# Mutations at the interface between a nanobody and a bacterial cupin

A tryptophan on a β-strand is the landmark of this site on a bacterial cupin domain-containing protein. Its broad indole ring shares the surface with other aromatic side chains, a largely nonpolar N-terminal stretch and a short helix. The binder is a 124-residue nanobody (VHH). All structures and binding changes described here are computed from each variant's modelled interface, and none is measured.

Target sequence: MDVKFFEFDKLPFEKVTDKVYRHYVWGEKIMLVYFKLEKGAIVPEHHHPNEQVTYILKGSVEVTTQGKKYVVKQGEVLILPANVPHRFEALEDCIDLDVFSPPRQDWLDGTDSYLKK

Starting nanobody: QVQLQESGGGLVQPGGSLRLSCAASGRIDDVYPMGWFRQAPGKGREFVASILYAYGIIDYTDSVKGRFTISRDNAKNTMYLQMNNLKPEDTATYYCARSGAPGRRVRESKVEHWGQGTQVTVSS

Folding the sequences together gives this model.
Amino acid sequence: MDVKFFEFDKLPFEKVTDKVYRHYVWGEKIMLVYFKLEKGAIVPEHHHPNEQVTYILKGSVEVTTQGKKYVVKQGEVLILPANVPHRFEALEDCIDLDVFSPPRQDWLDGTDSYLKK
Amino acid sequence: QVQLQESGGGLVQPGGSLRLSCAASGRIDDVYPMGWFRQAPGKGREFVASILYAYGIIDYTDSVKGRFTISRDNAKNTMYLQMNNLKPEDTATYYCARSGAPGRRVRESKVEHWGQGTQVTVSS
């Protein structure tokens, strides 16, 4: 297994949908994602088999999950277990660092149509 | 702005070889796959080959496996398609493509930049 080296902060952004931008790298078991969310960005409610750690580096997001709302602010972490539905709304311009385990195969294979709405 | 320019097409006899080049004029990112598509007259554009350099992932359509080899030279900012044992059914306009999204394989719906195309004709 070769070690992979990336200048993560210099990777170009993919525009995923209006106000939602990302870049990411992955290994065998883990994916690291840098999300840039402009104020009012919405990631529609969805679920996936990946455990997700959401760590807000700047700004705040409202996460709706399991009938509850969490406002996740700078320095705070939300851990979403596998298959738990969730919706994100950026309350301000945000930088959201997400970790997935395993890596998001739907992104790697191009089958993540829920973000294209 | 990234611009892609193909070269190396031409007329060749069955069984012959050609090497296509795709020179890029802007930054090409290691995590965004690049590839080749082709379009024969009266047909839709079809996937030929894809390379994701950072992960060493290469993919081919079945009809070209073992005959075509995709590669990339990052120092020259150039992608290549070596085509060996060419057949009449390989006759098409070949396009290089750069994805606007990360992923294992270049997907036509995600292509952000297309080249102008280079003609490959395999005929006796």

Numbering is sequential along each chain and follows no antibody scheme. Initially, the binder's CDR1 lies against target F6, L11, P12 and E14, and CDR2 covers target F6 and W26. CDR3 reaches from target E14 and Y24 to the helix bearing Q105, L108 and D109. Every mutation is in the binder, and each variant is built on and compared with the working design, the best one so far.

## 1. Y55H

The Y55H variant is one to drop, as it is predicted to bind far worse. Y55 in CDR2 rests against target F6 and W26 and hydrogen-bonds to the W26 backbone. With histidine, the binder cannot be placed reliably. The smaller, more polar ring probably cannot both cover the aromatic surface and reach the backbone.

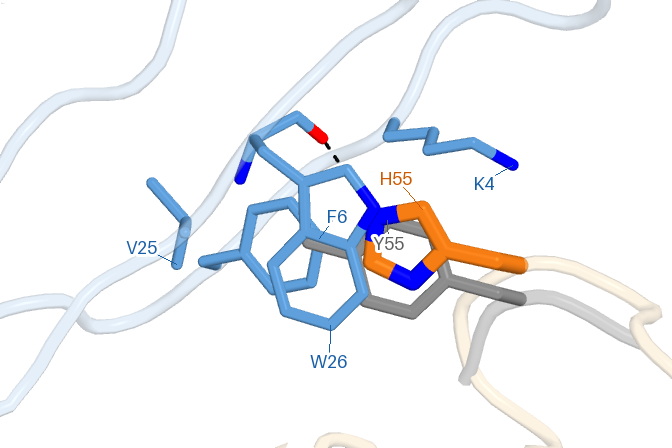
Y55H is shown with target K4, F6, V25 and W26, the old side chain in gray, the new one in orange and the target residues in blue. The close-ups each come from a single predicted structure, whose polar contacts are dashed; a bond that most other predictions lack is treated as absent in the text.

## 2. R107I

R107I leaves predicted affinity about unchanged and is not adopted. In CDR3, isoleucine keeps arginine's contact with target G110 but not its hydrogen bond to that backbone. Elsewhere, binder R104 loses its bond to target Q105, while the binder's P102 backbone bonds to target Y24 and binder K110 pairs with target D112, though near the like-charged target R22. These shifts may cancel.

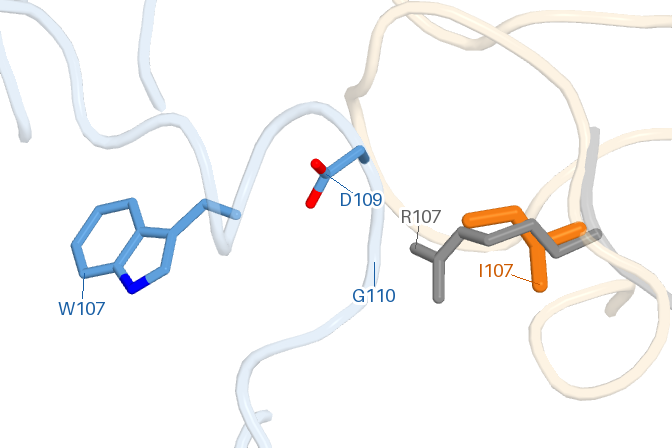
R107I is shown with target W107, D109 and G110.

## 3. Y55L

With Y55L in place, the binder is expected to bind far worse, so tyrosine stays. No dependable model of the complex emerges. Leucine is hydrophobic but has neither a flat ring for target F6 and W26 nor a hydroxyl for the backbone, which suggests that hydrophobicity alone is insufficient here.

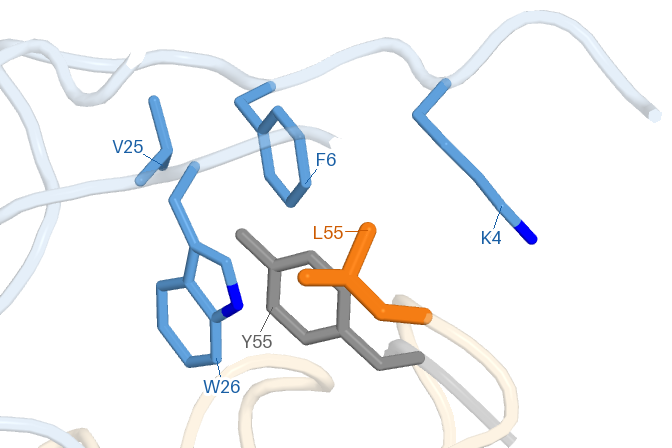
Y55L is shown with target K4, F6, V25 and W26.

## 4. Y32K

Should the binder carry Y32K, its affinity is predicted to fall, and the mutation is rejected. Y32 in CDR1 lies on target P12 and hydrogen-bonds to the backbone of P12 and E14. The lysine variant has no well-defined binding arrangement, so it cannot show whether the cost comes from removing tyrosine or from adding a flexible, charged side chain.

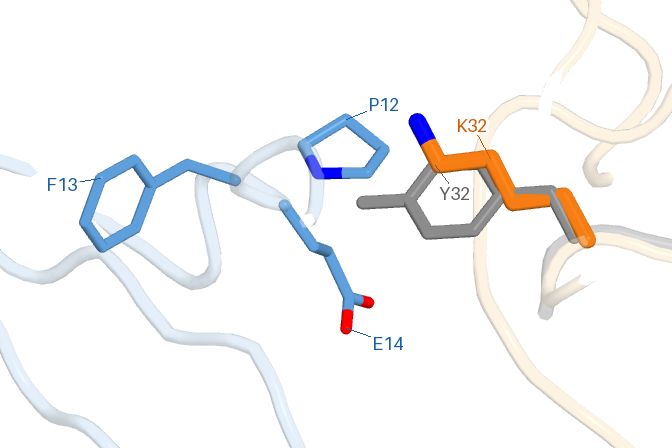
Y32K is shown with target P12, F13 and E14.

## 5. R104H

The R104H variant brings no clear gain or loss in predicted binding, and arginine stays. R104 in CDR3 engages the target helix through a hydrogen bond to Q105, a salt bridge with D109, and both packing and a backbone-to-backbone bond with L108. Histidine keeps the L108 interactions and hydrogen-bonds to D109, so the salt bridge and the Q105 bond appear dispensable.

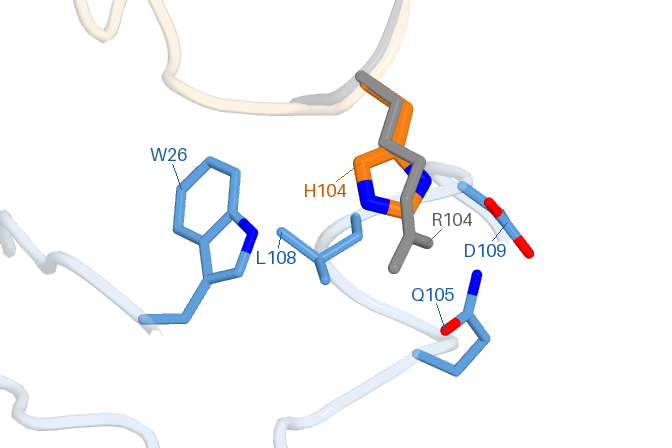
R104H is shown with target W26, Q105, L108 and D109.

## 6. R104S

R104S lowers predicted affinity and is set aside. The binder's position on the target becomes uncertain, so serine's contacts are unknown. Since histidine is tolerated, a reasonable inference is that serine is too short to lie against target L108 while reaching D109.

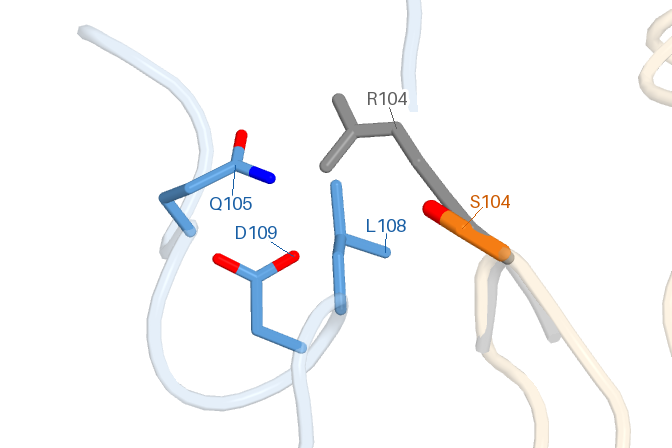
R104S is shown with target Q105, L108 and D109.

## 7. Y55F

With Y55F in place, modelled binding is far weaker, and tyrosine is again retained. Phenylalanine lacks only the hydroxyl, yet no convincing complex results. This points to the hydrogen bond with the target W26 backbone. Taken with histidine and leucine, it suggests that the site needs a hydroxyl held at the full reach of the tyrosine ring.

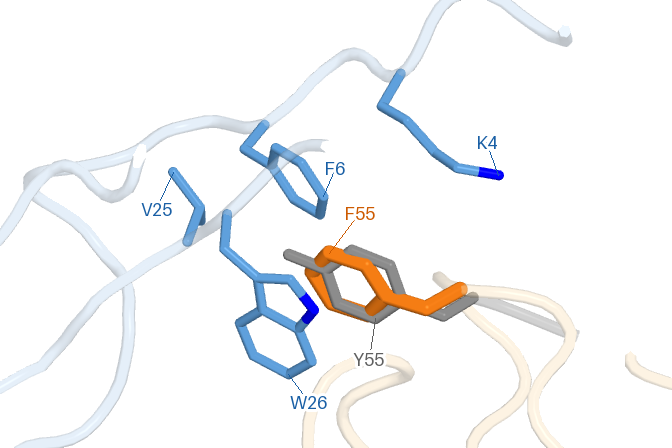
Y55F is shown with target K4, F6, V25 and W26.

## 8. Y32S

Should the binder carry Y32S, its affinity is expected to hold steady, so the working design is unchanged. Serine gives up tyrosine's interactions with target P12 and E14 and forms no lasting replacement. Those interactions therefore seem optional, and the Y32K penalty more likely arises from lysine's own charge or shape.

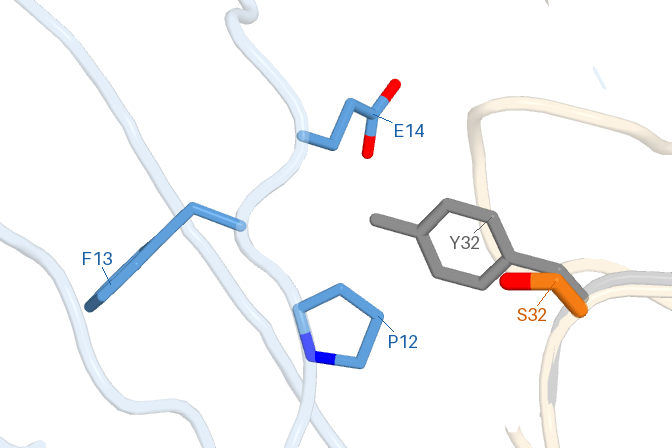
Y32S is shown with target P12, F13 and E14.

## 9. R27S

The R27S variant is predicted to bind about as well as the working design and is not carried forward. R27 in CDR1 only grazes target P12, and serine makes no persistent contact. The result fits a peripheral position where neither length nor positive charge contributes much.

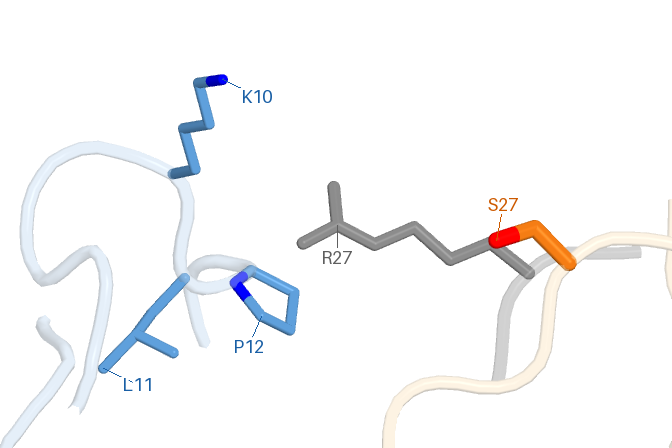
R27S is shown with target K10, L11 and P12.

## 10. L52H

L52H raises predicted affinity and enters the working design. Leucine in CDR2 sits against target W26, whereas histidine only brushes it, and a salt bridge appears elsewhere between binder K110 and target E14. A more polar ring may suit the surroundings of the indole or let the loops settle differently, but the local contacts do not explain the gain.

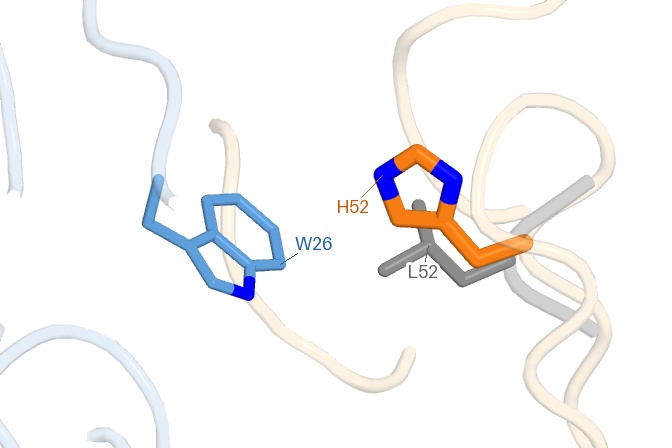
L52H is shown with target W26.

## 11. A101Y

With A101Y added to L52H, the binder is predicted to bind worse, and alanine stays. Both side chains contact target E14 from CDR3. With tyrosine, binder K110 loses its salt bridge to E14 and binder Y32 its bond to the target P12 backbone. New contacts, from binder V31 to target P12 and binder R107 to the target D109 backbone, evidently do not compensate. The bulky ring may displace its neighbours.

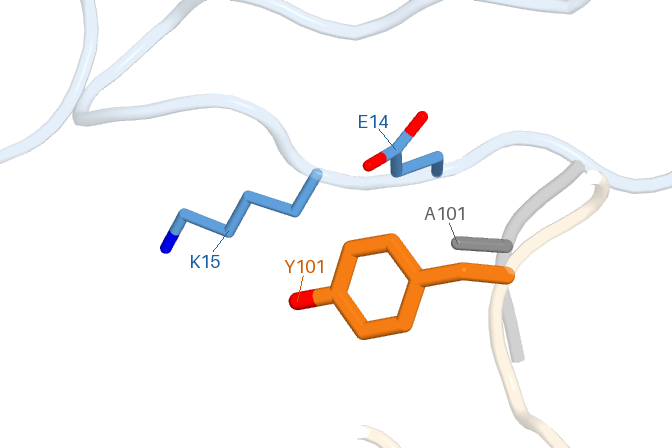
A101Y is shown with target E14 and K15.

## 12. I57P

Should the binder carry I57P, its computed affinity falls steeply, and the mutation is discarded. I57 makes only glancing contact with target W26, yet the proline variant cannot be positioned with confidence. Proline restricts the backbone and removes an amide hydrogen, so it may distort the CDR2 loop that presents Y55.

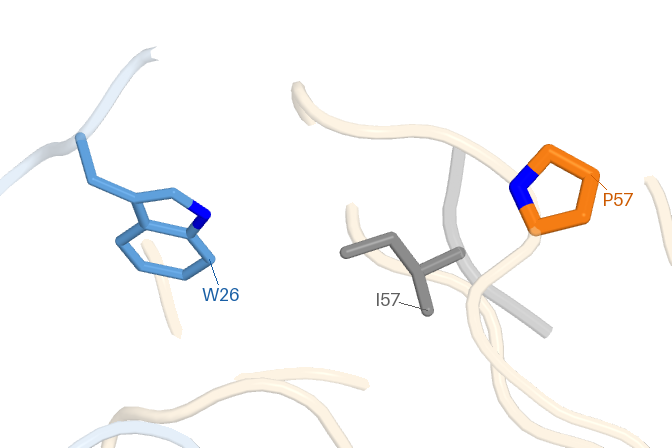
I57P is shown with target W26.

## 13. R107G

The R107G variant is dropped because it is predicted to bind worse. Arginine rests on target G110 in the working design, whereas glycine merely skims D109 and G110. Binder R104 also loses its bond to target Q105, although binder V31, Y32 and H52 gain contacts. That bond is also lost in the tolerated R107I variant, so reduced packing or a looser CDR3 is the likelier cause.

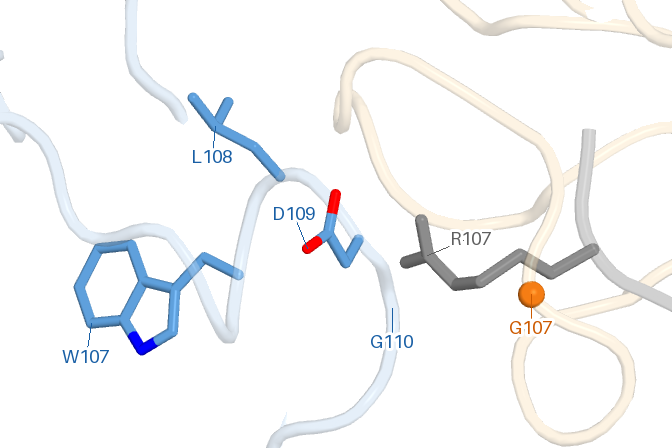
R107G is shown with target W107, L108, D109 and G110.

## 14. Y55V

Y55V sharply lowers predicted affinity and is rejected. As with the other replacements for this tyrosine, no trustworthy bound structure is obtained. Short, branched valine presumably cannot span target F6 and W26, and its side chain has no group to bond with the W26 backbone.

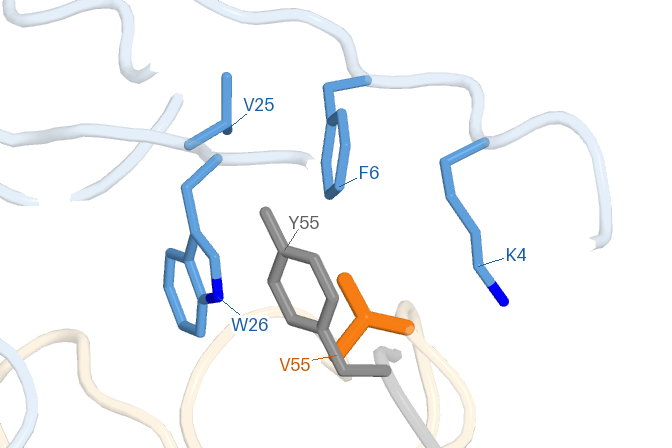
Y55V is shown with target K4, F6, V25 and W26.

## 15. G103A

With G103A in place, the binder is expected to bind about the same, and glycine is retained. G103 in CDR3 lightly touches target Y24, W26 and L108. Alanine settles against L108, while binder Y32, H52 and Y55 gain contacts with target E14, W26 and M1, respectively. There seems to be room for a methyl group, but the added contacts bring no clear benefit.

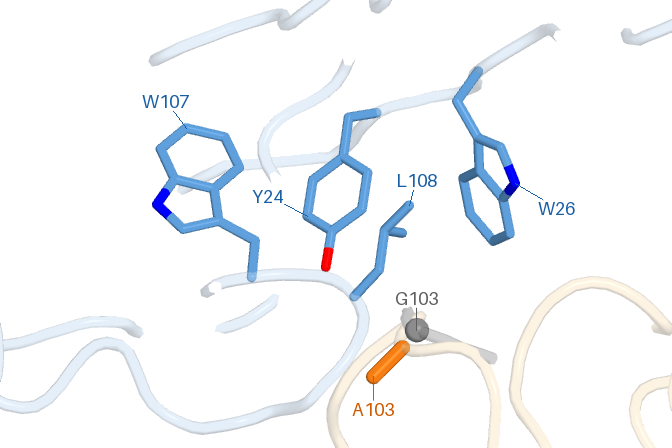
G103A is shown with target Y24, W26, W107 and L108.

## 16. G103N

Should the binder carry G103N, its predicted affinity stays roughly level, and the mutation is not kept. Asparagine adds a hydrogen bond to the target W107 backbone, and binder R107 bonds to that of target D109. Meanwhile, binder V31 leaves target F6 and L11 for P12, and binder Y32 switches its bond from target P12 to F13. Gains in CDR3 may be offset in CDR1.

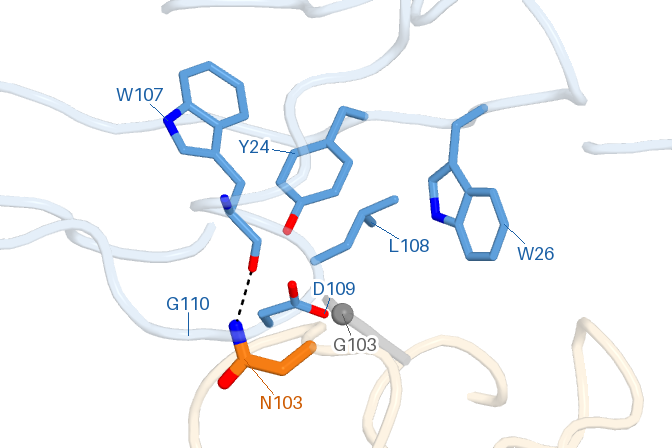
G103N is shown with target Y24, W26, W107, L108, D109 and G110.

## 17. P102Q

The P102Q variant is one to keep: it is predicted to bind better, and the mutation joins L52H. Proline in CDR3 lies against target E14 and Y24. Glutamine preserves the Y24 packing, hydrogen-bonds to the Y24 backbone and bonds through its own backbone to E14.

Replacing proline frees a backbone NH and supplies a side-chain amide, both plausibly suited to the polar groups of these strands. Binder H52 also closes onto target W26, while binder A101 loosens its contact with target E14. The binder's K110 salt bridge to E14 disappears, so it seems not to be essential.

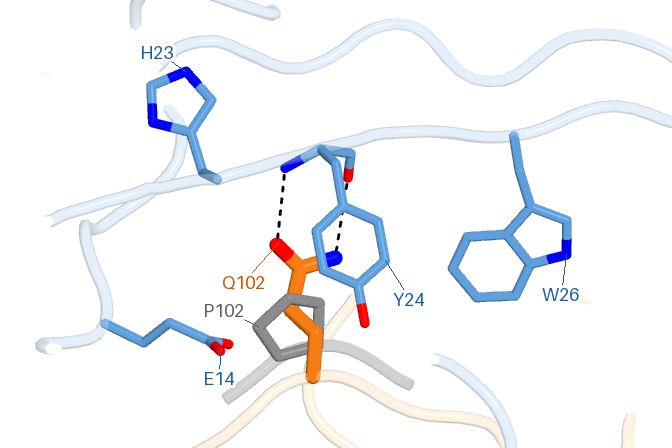
P102Q is shown with target E14, H23, Y24 and W26.

## 18. A101G

A101G raises predicted affinity and is carried forward with L52H and P102Q. In this background, alanine and glycine both make only marginal contact with target E14. Binder V31, Y55 and R107 gain packing against target P12, M1 and D109, respectively, while the binder's A54 backbone loses a bond to target K4. Given the penalty for tyrosine here, less bulk or more backbone freedom may help CDR3 seat itself.

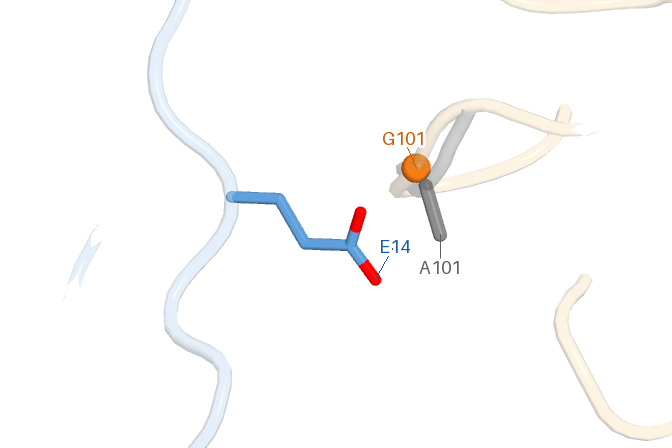
A101G is shown with target E14.

## The resulting design and the preferences of the site

The best design is L52H+A101G+P102Q. It is predicted to bind far better than the starting nanobody, although confidence in its modelled interface is only moderate.

Final sequence: QVQLQESGGGLVQPGGSLRLSCAASGRIDDVYPMGWFRQAPGKGREFVASIHYAYGIIDYTDSVKGRFTISRDNAKNTMYLQMNNLKPEDTATYYCARSGGQGRRVRESKVEHWGQGTQVTVSS

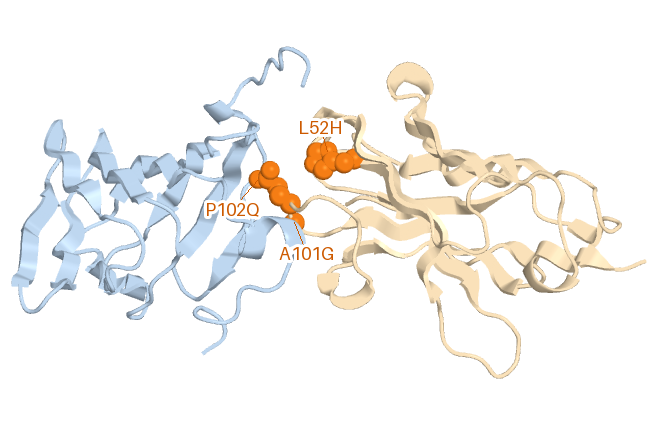
The whole final complex is shown with the target in pale blue, the binder in pale orange and the side chains that differ from the start as orange spheres.

Above all, the predictions favor tyrosine at binder position 55, with its ring against target F6 and W26 and a hydrogen bond to the W26 backbone. Nearby, they prefer histidine to leucine at binder position 52. In CDR3, they favor glutamine at 102, bonding with target E14 and Y24, and alongside it glycine at 101.

Against the target helix, binder position 104 appears to need a sizeable polar side chain, arginine or histidine, that reaches both L108 and D109. Binder position 107 seems to need bulk more than charge. The binder's positions 27 and 32 tolerate serine, and 103 tolerates alanine or asparagine, all without predicted gain.

The changes to avoid in the binder are, most strongly, replacement of Y55, even by phenylalanine, and proline at 57. The predictions also disfavor lysine at 32, tyrosine at 101, serine at 104 and glycine at 107.